Q: The target is ECs1072 family phage-associated protein, from Enterobacterales.

Target sequence: MNDYVNLFRELKPGLLDFYGTNESYVTYNPHAPLTLKYRTHLHHLLLIEMVLKQHRNKYKKSISDLSGIKALHHMVFLKTNWKPEEIRTTPINDLLFVLQDEINTEGLPEEDRNYLKTILNNDSPPKIDLASYTGWQIAEGDQHLDNQW

Starting minibinder: SERERGYRFFQAQYDEAVRLLRDEPDKMTDEERETAELNVKYYGGKLDNFDSDPLMDSFISFLFA

The predicted pose of the binder on its target:
């Protein structure tokens, strides 16, 4: 089973509810601004969780625990050499801004890259404020991805 | 197959958009007409590139997941 399918199914209900829409509407109205916001938000959350899974797999033999948000914090540490306590007290949107060049599809398996491309499916996607949606805790996707259990 | 289901879905959306523009042009708002025109282009493209688009299987999987 593909890692993204389980995670997608877990993300979908909350985002549909957050945007006040449903599966039928977003399927039959692919051009609607609401559908574009929903798809872009979904894409960004999936991308972040898949990048973090890949980072955890890179360090799976380490004694360091990279569960949950710790993987994101470790990526920030490797890039910045900030003190761990400063990273832990930095808002999530600032950490994602720091990592904007690292959060991309390049290191993902081809199947996952293709899935993410089809979800976004827009050359000029709307900007999404990831912090505005509190129904999903960023970096908590591990249990919905196949290779951590 | 799910691929056949995807093709039939694209065909149905394309055909309805074409029917509206041909048979009911005066019964649509400007917004509805624009949407139908976008659907002709969008689903027409999916149909035209159905066998050649390397992302088609991923798109259909997303559509029905």
């Amino acid at each position: 089973m593909n890692d993204y399918v389980n995670l997608f199914r877990e993300l979908k209900p909350g985002l549909l509810d957050f945007y006040g829409t449903n599966e039928s509407y977003v399927t039959y109205n692919p051009h609607a601004p609401l559908t574009l916001k929903y798809r872009t938000h979904l894409h960004h959350l999936l991308l972040i969780e898949m990048v973090l899974k890949q980072h955890r797999n890179k360090y799976k033999k380490s004694i360091s625990d990279l569960s949950g948000i710790k993987a994101l914090h470790h990526m920030v540490f490797l890039k910045t050499n900030w003190k761990p306590e400063e990273i832990r007290t930095t808002p999530i949107n600032d950490l994602l801004f720091v990592l904007q060049d690292e959060i991309n599809t390049e290191g993902l398996p081809e199947e996952d890259r293709n899935y993410l491309k089809t979800i976004l499916n827009n050359d000029s996607p709307p900007k999404i404020d990831l912090a505005s949606y509190t129904g999903w805790q960023i970096a908590e996707g591990d249990q919905h991805l196949d290779n951590q259990w | 197959s799910e691929r056949e289901r995807g093709y039939r879905f694209f065909q149905a959306q394309y055909d309805e958009a074409v029917r509206l523009l041909r048979d009911e042009p005066d019964k649509m708002t400007d917004e509805e007409r624009e949407t139908a025109e976008l659907n002709v282009k969008y689903y027409g493209g999916k149909l035209d590139n159905f066998d050649s688009d390397p992302l088609m299987d991923s798109f259909i999987s997303f559509l029905f997941a």

A: Every structure and binding effect described here is predicted by computation, not measured.

Q: With the starting design as the reference, what does replacing binder Tyr42 with Gln do?

A: The mutant ranks far lower. In helix 2, Tyr42 lies against target Pro30 and His31 and hydrogen-bonds to Asn121. Gln gives no reliable binding mode, perhaps because it lacks the ring's broad surface.

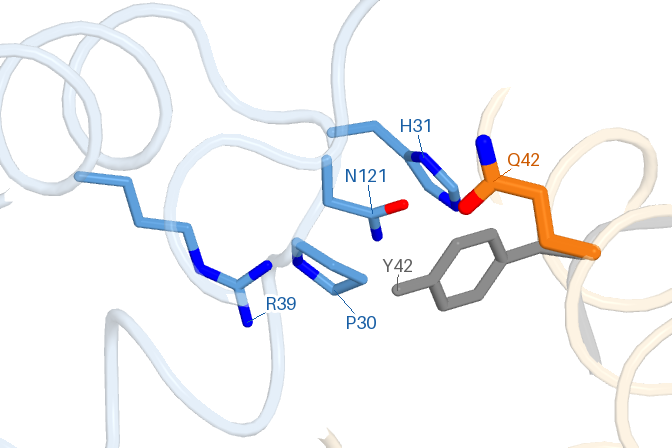
Tyr42 to Gln on the reference pose, near target Pro30, His31 and Asn121, with the old side chain gray, the new orange and the target's residues blue. These views use one predicted model apiece and draw its polar contacts as dashes; the description keeps to bonds found in a majority of the models.

Q: What about Leu55 to His, in binder helix 3?

A: Predicted affinity decreases. Leu55 rests against target Asn114 and Lys117, whereas the His mutant's placement is uncertain. A polar ring may fit there less well.

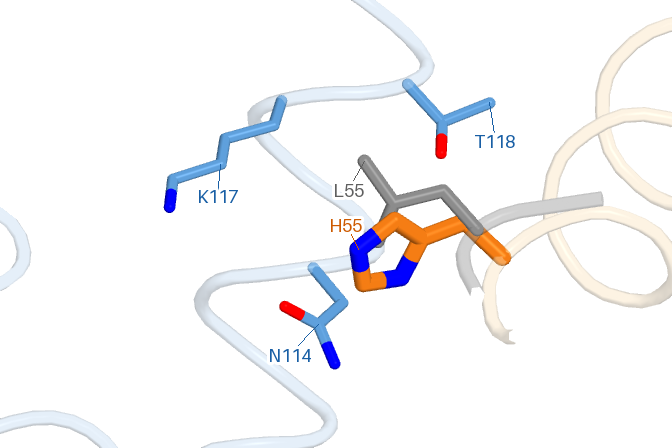
Leu55 to His, near target Asn114, Lys117 and Thr118.

Q: And Leu55 to Glu?

A: This ranks far lower, again without a dependable pose. Glu could in principle pair with target Lys117, but the site seems to prefer nonpolar contact.

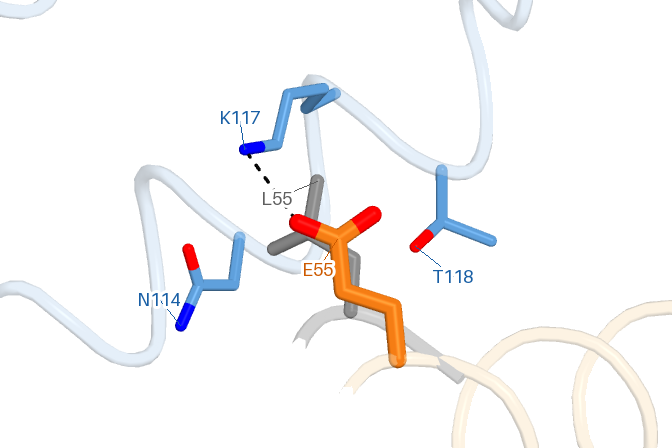
Leu55 to Glu, near target Asn114, Lys117 and Thr118.

Q: Suppose the binder takes Phe9 to Ile, Tyr42 to Gly and Ala65 to Lys together?

A: Predicted affinity decreases sharply. In the reference, Phe9 in helix 1 covers target Thr27 and Tyr28, Tyr42 covers Pro30 and His31, and terminal Ala65 meets Phe8 and Lys12. The mutant has no clear pose. Losing both rings may matter, but blame cannot be apportioned.

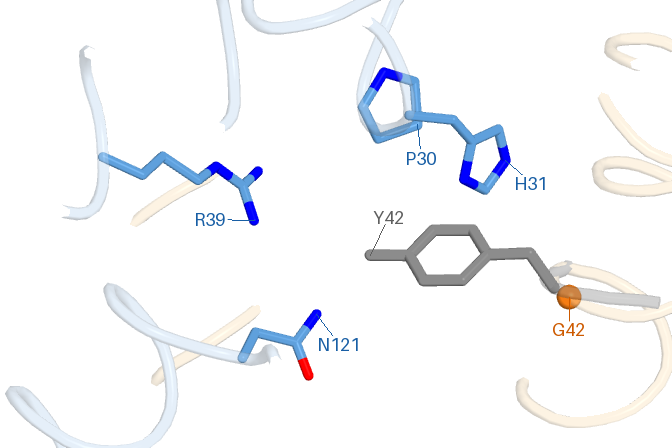
Tyr42 to Gly on the reference pose, near target Pro30, His31 and Asn121.

Q: How does binder Leu55 to Ile fare?

A: It ranks higher and becomes the reference. Ile keeps the contacts with target Asn114 and Lys117 and adds Thr118, while binder Phe62 gains target Leu42. Still nonpolar but differently branched, Ile apparently fits this target helix better.

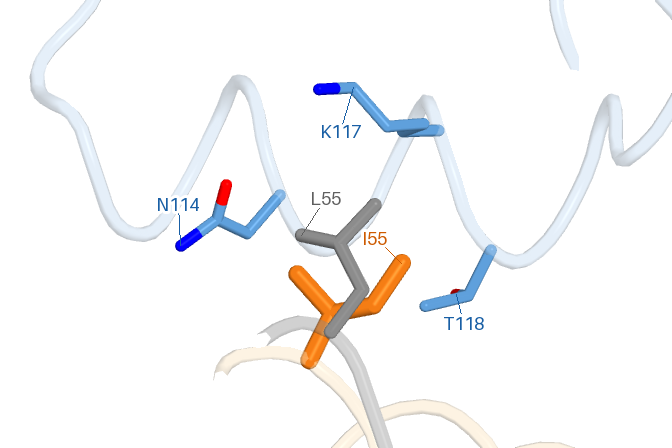
Leu55 to Ile, near target Asn114, Lys117 and Thr118.

Q: What follows from Asn39 to Tyr, Ser58 to Asn and Phe59 to Thr in the binder?

A: The combination ranks far lower. In the reference, Asn39 in helix 2 hydrogen-bonds to target His31, while in helix 3 Ser58 grazes target Thr118 and Phe59 presses against it. The mutant cannot be placed reliably, and the replacements' effects are not separated here.

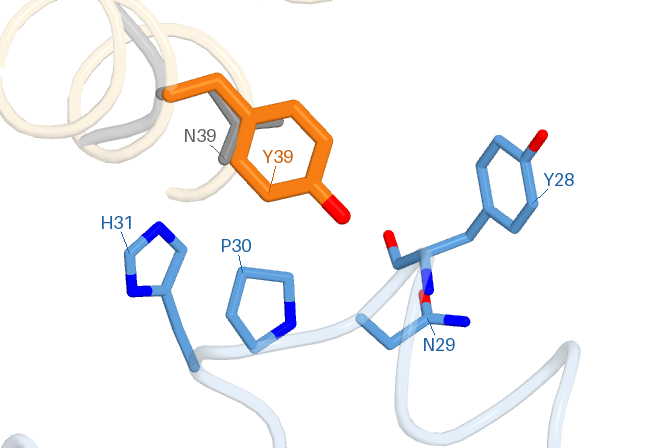
Asn39 to Tyr on the reference pose, near target Tyr28, Pro30 and His31.

Q: What about binder Ser58 to Leu?

A: Predicted affinity increases, making this the reference. Where Ser only brushes target Thr118, the larger Leu reaches Asn2, Glu111 and Tyr115. Binder Ile55 gains target Tyr115, and Phe59 trades Thr118 for Tyr115 and Ile119. The resulting hydrophobic cluster plausibly outweighs binder Phe62 losing target Leu42 and Ile119.

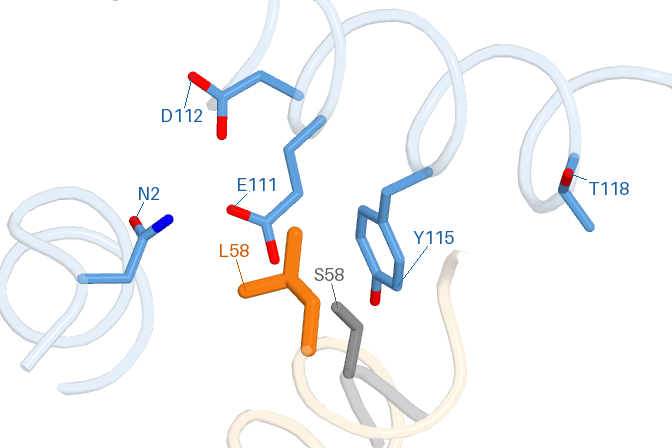
Ser58 to Leu, near target Asn2, Glu111, Tyr115 and Thr118.

Q: And binder Phe9 to Met?

A: The mutant ranks lower. Like Phe, Met touches target Thr27 and Tyr28, but helix 3 contacts shift toward target Thr118 and Thr27. Binder Ile55 loses target Tyr115, and Leu58 loses Asn2 and Glu111. A rigid ring may seat the binder better than a flexible chain.

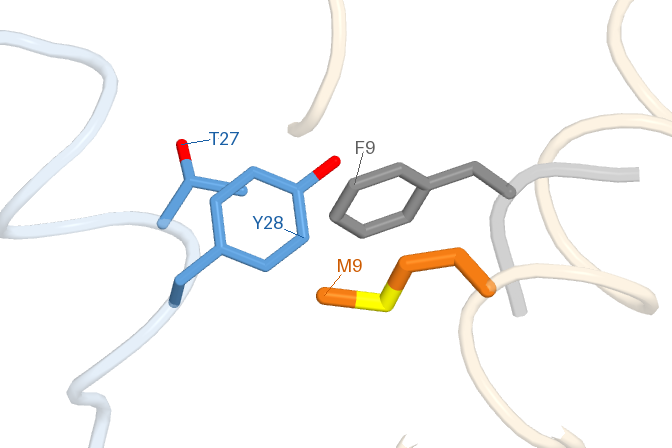
Phe9 to Met, near target Thr27 and Tyr28.

Q: What does binder Phe59 to Thr do alone?

A: It brings a large decrease in predicted affinity. Phe nestles against target Tyr115 and Ile119, whereas Thr scarcely reaches Tyr115, probably leaving a gap in the cluster.

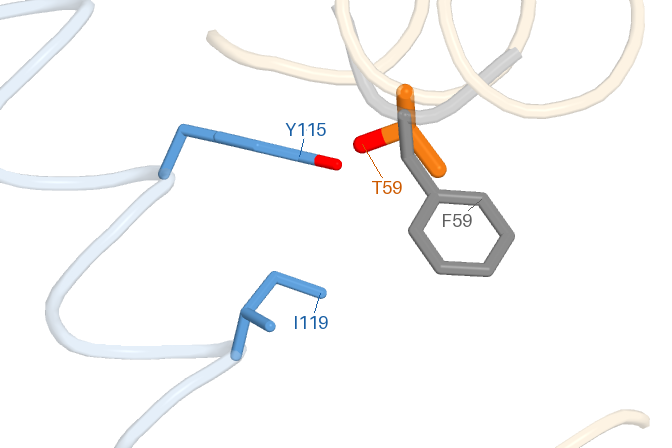
Phe59 to Thr, near target Tyr115 and Ile119.

Q: How about Leu63 to Ile, in binder helix 3?

A: That ranks far lower. Leu skims target Thr27, and Ile skims Glu23 and Thr27. Such faint contacts do not explain the drop.

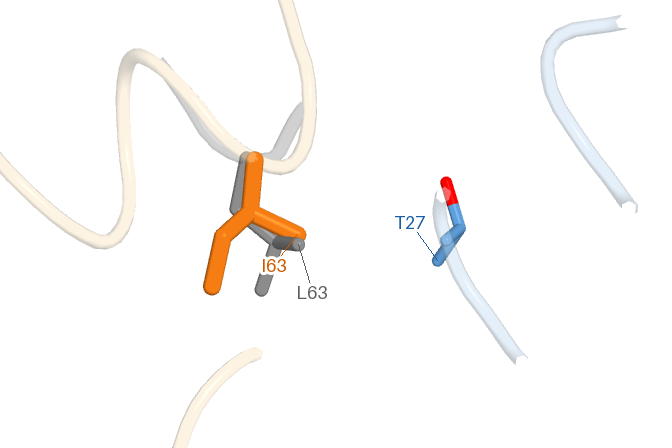
Leu63 to Ile, near target Thr27.

Q: What if binder Tyr43 to Met, Phe59 to Leu and Leu63 to Ile are combined?

A: Predicted affinity decreases steeply. In the reference, Tyr43 in helix 2 lightly touches target Thr27 and Pro30, Phe59 meets Tyr115 and Ile119, and Leu63 grazes Thr27. No convincing pose emerges for the mutant. Ile63 is already costly alone, so the other replacements cannot be judged.

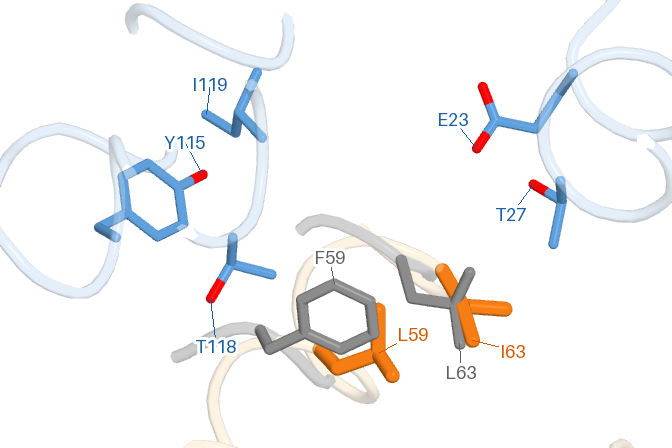
Phe59 to Leu and Leu63 to Ile, near target Glu23, Thr27, Tyr115 and Ile119.

Q: How does binder Tyr42 to Arg compare?

A: It ranks far below the reference. Tyr42 now rests on target Pro30 and His31 without the Asn121 hydrogen bond. With Arg the pose is unresolved, and a flexible, charged chain seems a poor substitute.

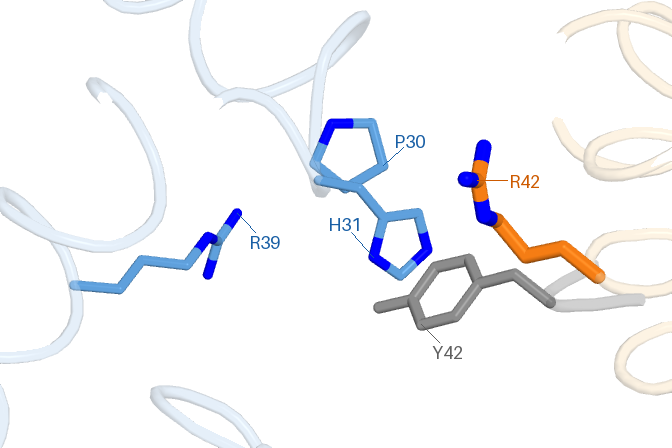
Tyr42 to Arg, near target Pro30, His31 and Arg39.

Q: And Tyr42 to Leu?

A: Predicted affinity decreases greatly here too, with no trustworthy placement. Taken with Gln and Arg, this suggests that target Pro30 and His31 favor an aromatic ring, and that hydrophobicity alone is not enough.

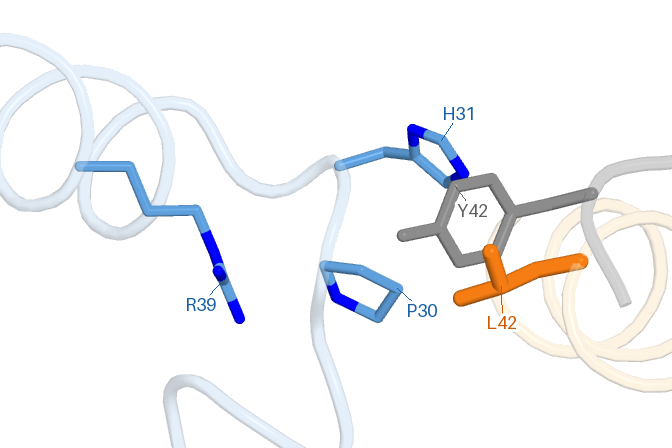
Tyr42 to Leu, near target Pro30, His31 and Arg39.

Q: What happens with binder Gln13 to Arg, Thr35 to Asn and Lys46 to Leu?

A: The mutant ranks higher, and all three carry into the reference. In helix 1, Arg13 keeps Gln's contact with target Tyr28 and adds a hydrogen bond to its backbone. In helix 2, Asn35 newly brushes target His31, while position 46 has no lasting target contact either way. The hydrogen bond may help, but no replacement is isolated.

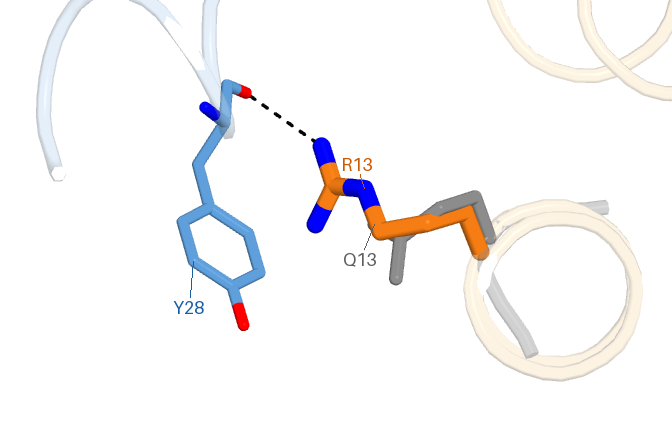
Gln13 to Arg, near target Tyr28.

Q: What about binder Phe9 to Tyr?

A: Predicted affinity decreases. Tyr retains the contacts with target Thr27 and Tyr28 and adds a hydrogen bond to the Thr27 backbone, so contacts alone do not account for the loss. Shedding water from the hydroxyl may cost more than that bond returns.

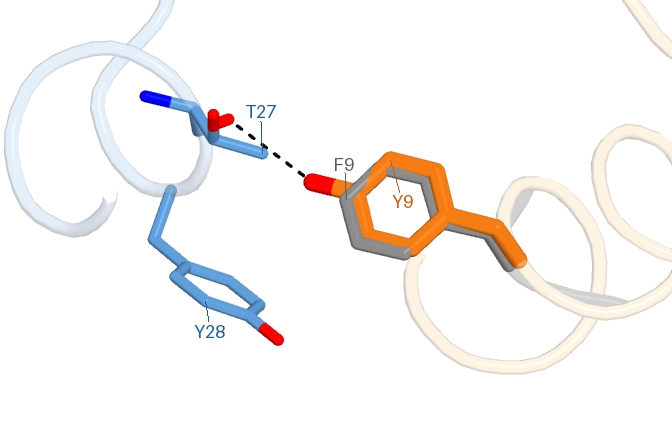
Phe9 to Tyr, near target Thr27 and Tyr28.

Q: And binder Leu58 to Arg?

A: This one ranks far lower. Leu contacts target Asn2, Glu111 and Tyr115. Arg keeps Tyr115 and forms a salt bridge with Glu111, but loses Asn2. The charge pair apparently cannot make up for Leu's nonpolar fit.

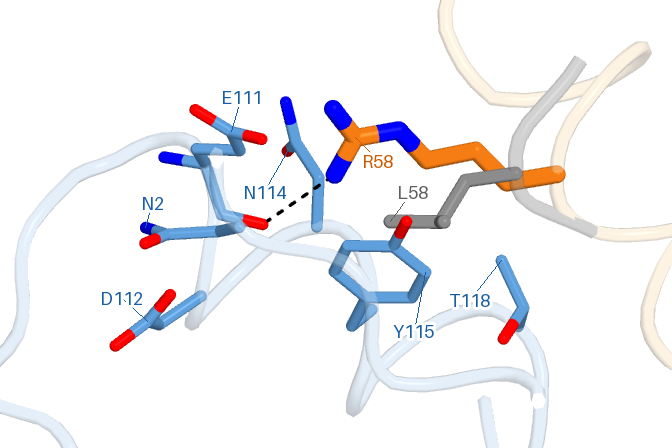
Leu58 to Arg, near target Asn2, Glu111 and Tyr115.

Q: What does Gly45 to Ser do, in binder helix 2?

A: Predicted affinity increases, and the mutant becomes the reference. Neither residue has a persistent target contact, though binder Ala65 gains target Arg9. The benefit may be indirect, since Ser is less flexible than Gly and could steady the helix.

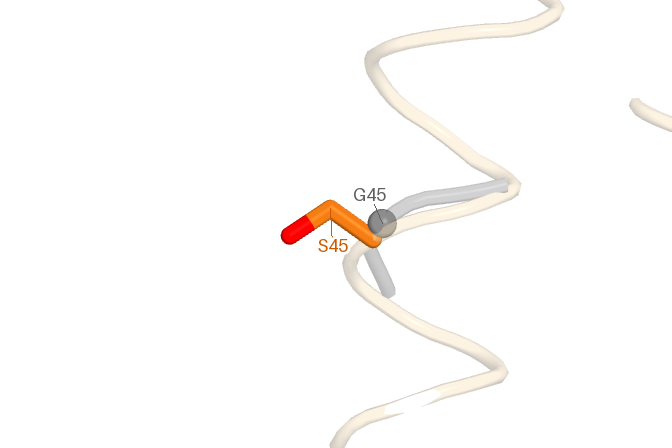
Gly45 to Ser, with no target residue close enough to be drawn.

Q: How does binder Leu58 to Lys fare?

A: It ranks far lower. Of Leu's target partners, Lys keeps Tyr115 but loses Asn2 and Glu111. Binder Ile55 and Phe59 slip off target Tyr115, Phe59 also leaves Ile119, and contacts form instead with target Lys117, Thr118 and Leu42. As with Arg, charge seems ill suited to this cluster.

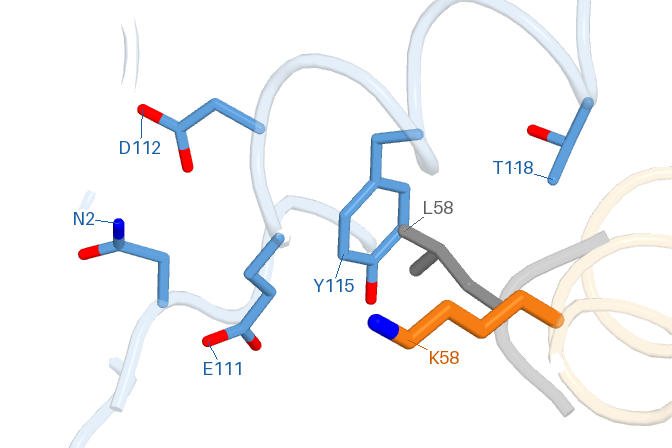
Leu58 to Lys, near target Asn2, Glu111 and Tyr115.

Q: Which design is best overall?

A: The reference carrying Gln13 to Arg, Thr35 to Asn, Gly45 to Ser, Lys46 to Leu, Leu55 to Ile and Ser58 to Leu. It ranks far higher than the start, with a confidently predicted interface.

Final sequence: SERERGYRFFQARYDEAVRLLRDEPDKMTDEERENAELNVKYYGSLLDNFDSDPIMDLFISFLFA

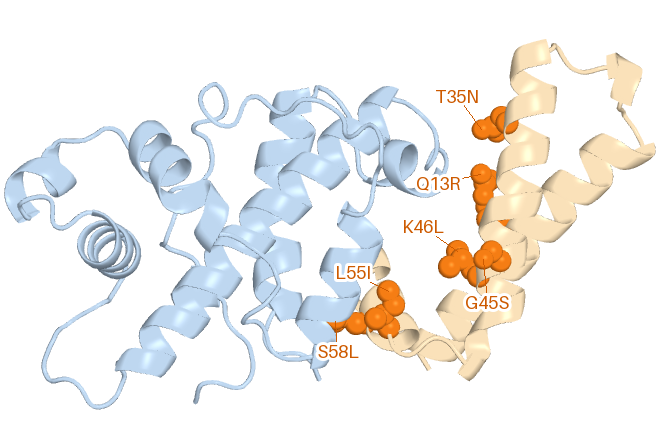
The final complex, with the target pale blue, the binder pale orange and side chains that differ from the start as orange spheres.

Q: What does this target want from a binder?

A: The predictions favor a hydrophobic helix 3, with binder Ile55, Leu58 and Phe59 gathered around target Tyr115. Binder Phe62, never varied, joins them and also meets target Tyr4, Val5, Phe8 and Leu46. Both its backbone and that of binder Ala65 hydrogen-bond to target Lys12.

Along target Thr27 to His31, they favor the binder's Phe9 ring against Thr27 and Tyr28 and its Tyr42 ring against Pro30 and His31. Binder Arg13 hydrogen-bonds to the target's Tyr28 backbone, and binder Leu38 and Asn39 engage His31, though their individual worth is untested. Away from the interface, Ser is preferred to Gly at binder position 45.

In the binder, the predictions argue against His or Glu at 55, positive charge at 58, Thr at 59, Ile at 63, Met or Tyr at 9, and nonaromatic residues at 42. An added hydrogen bond or salt bridge does not by itself raise predicted affinity.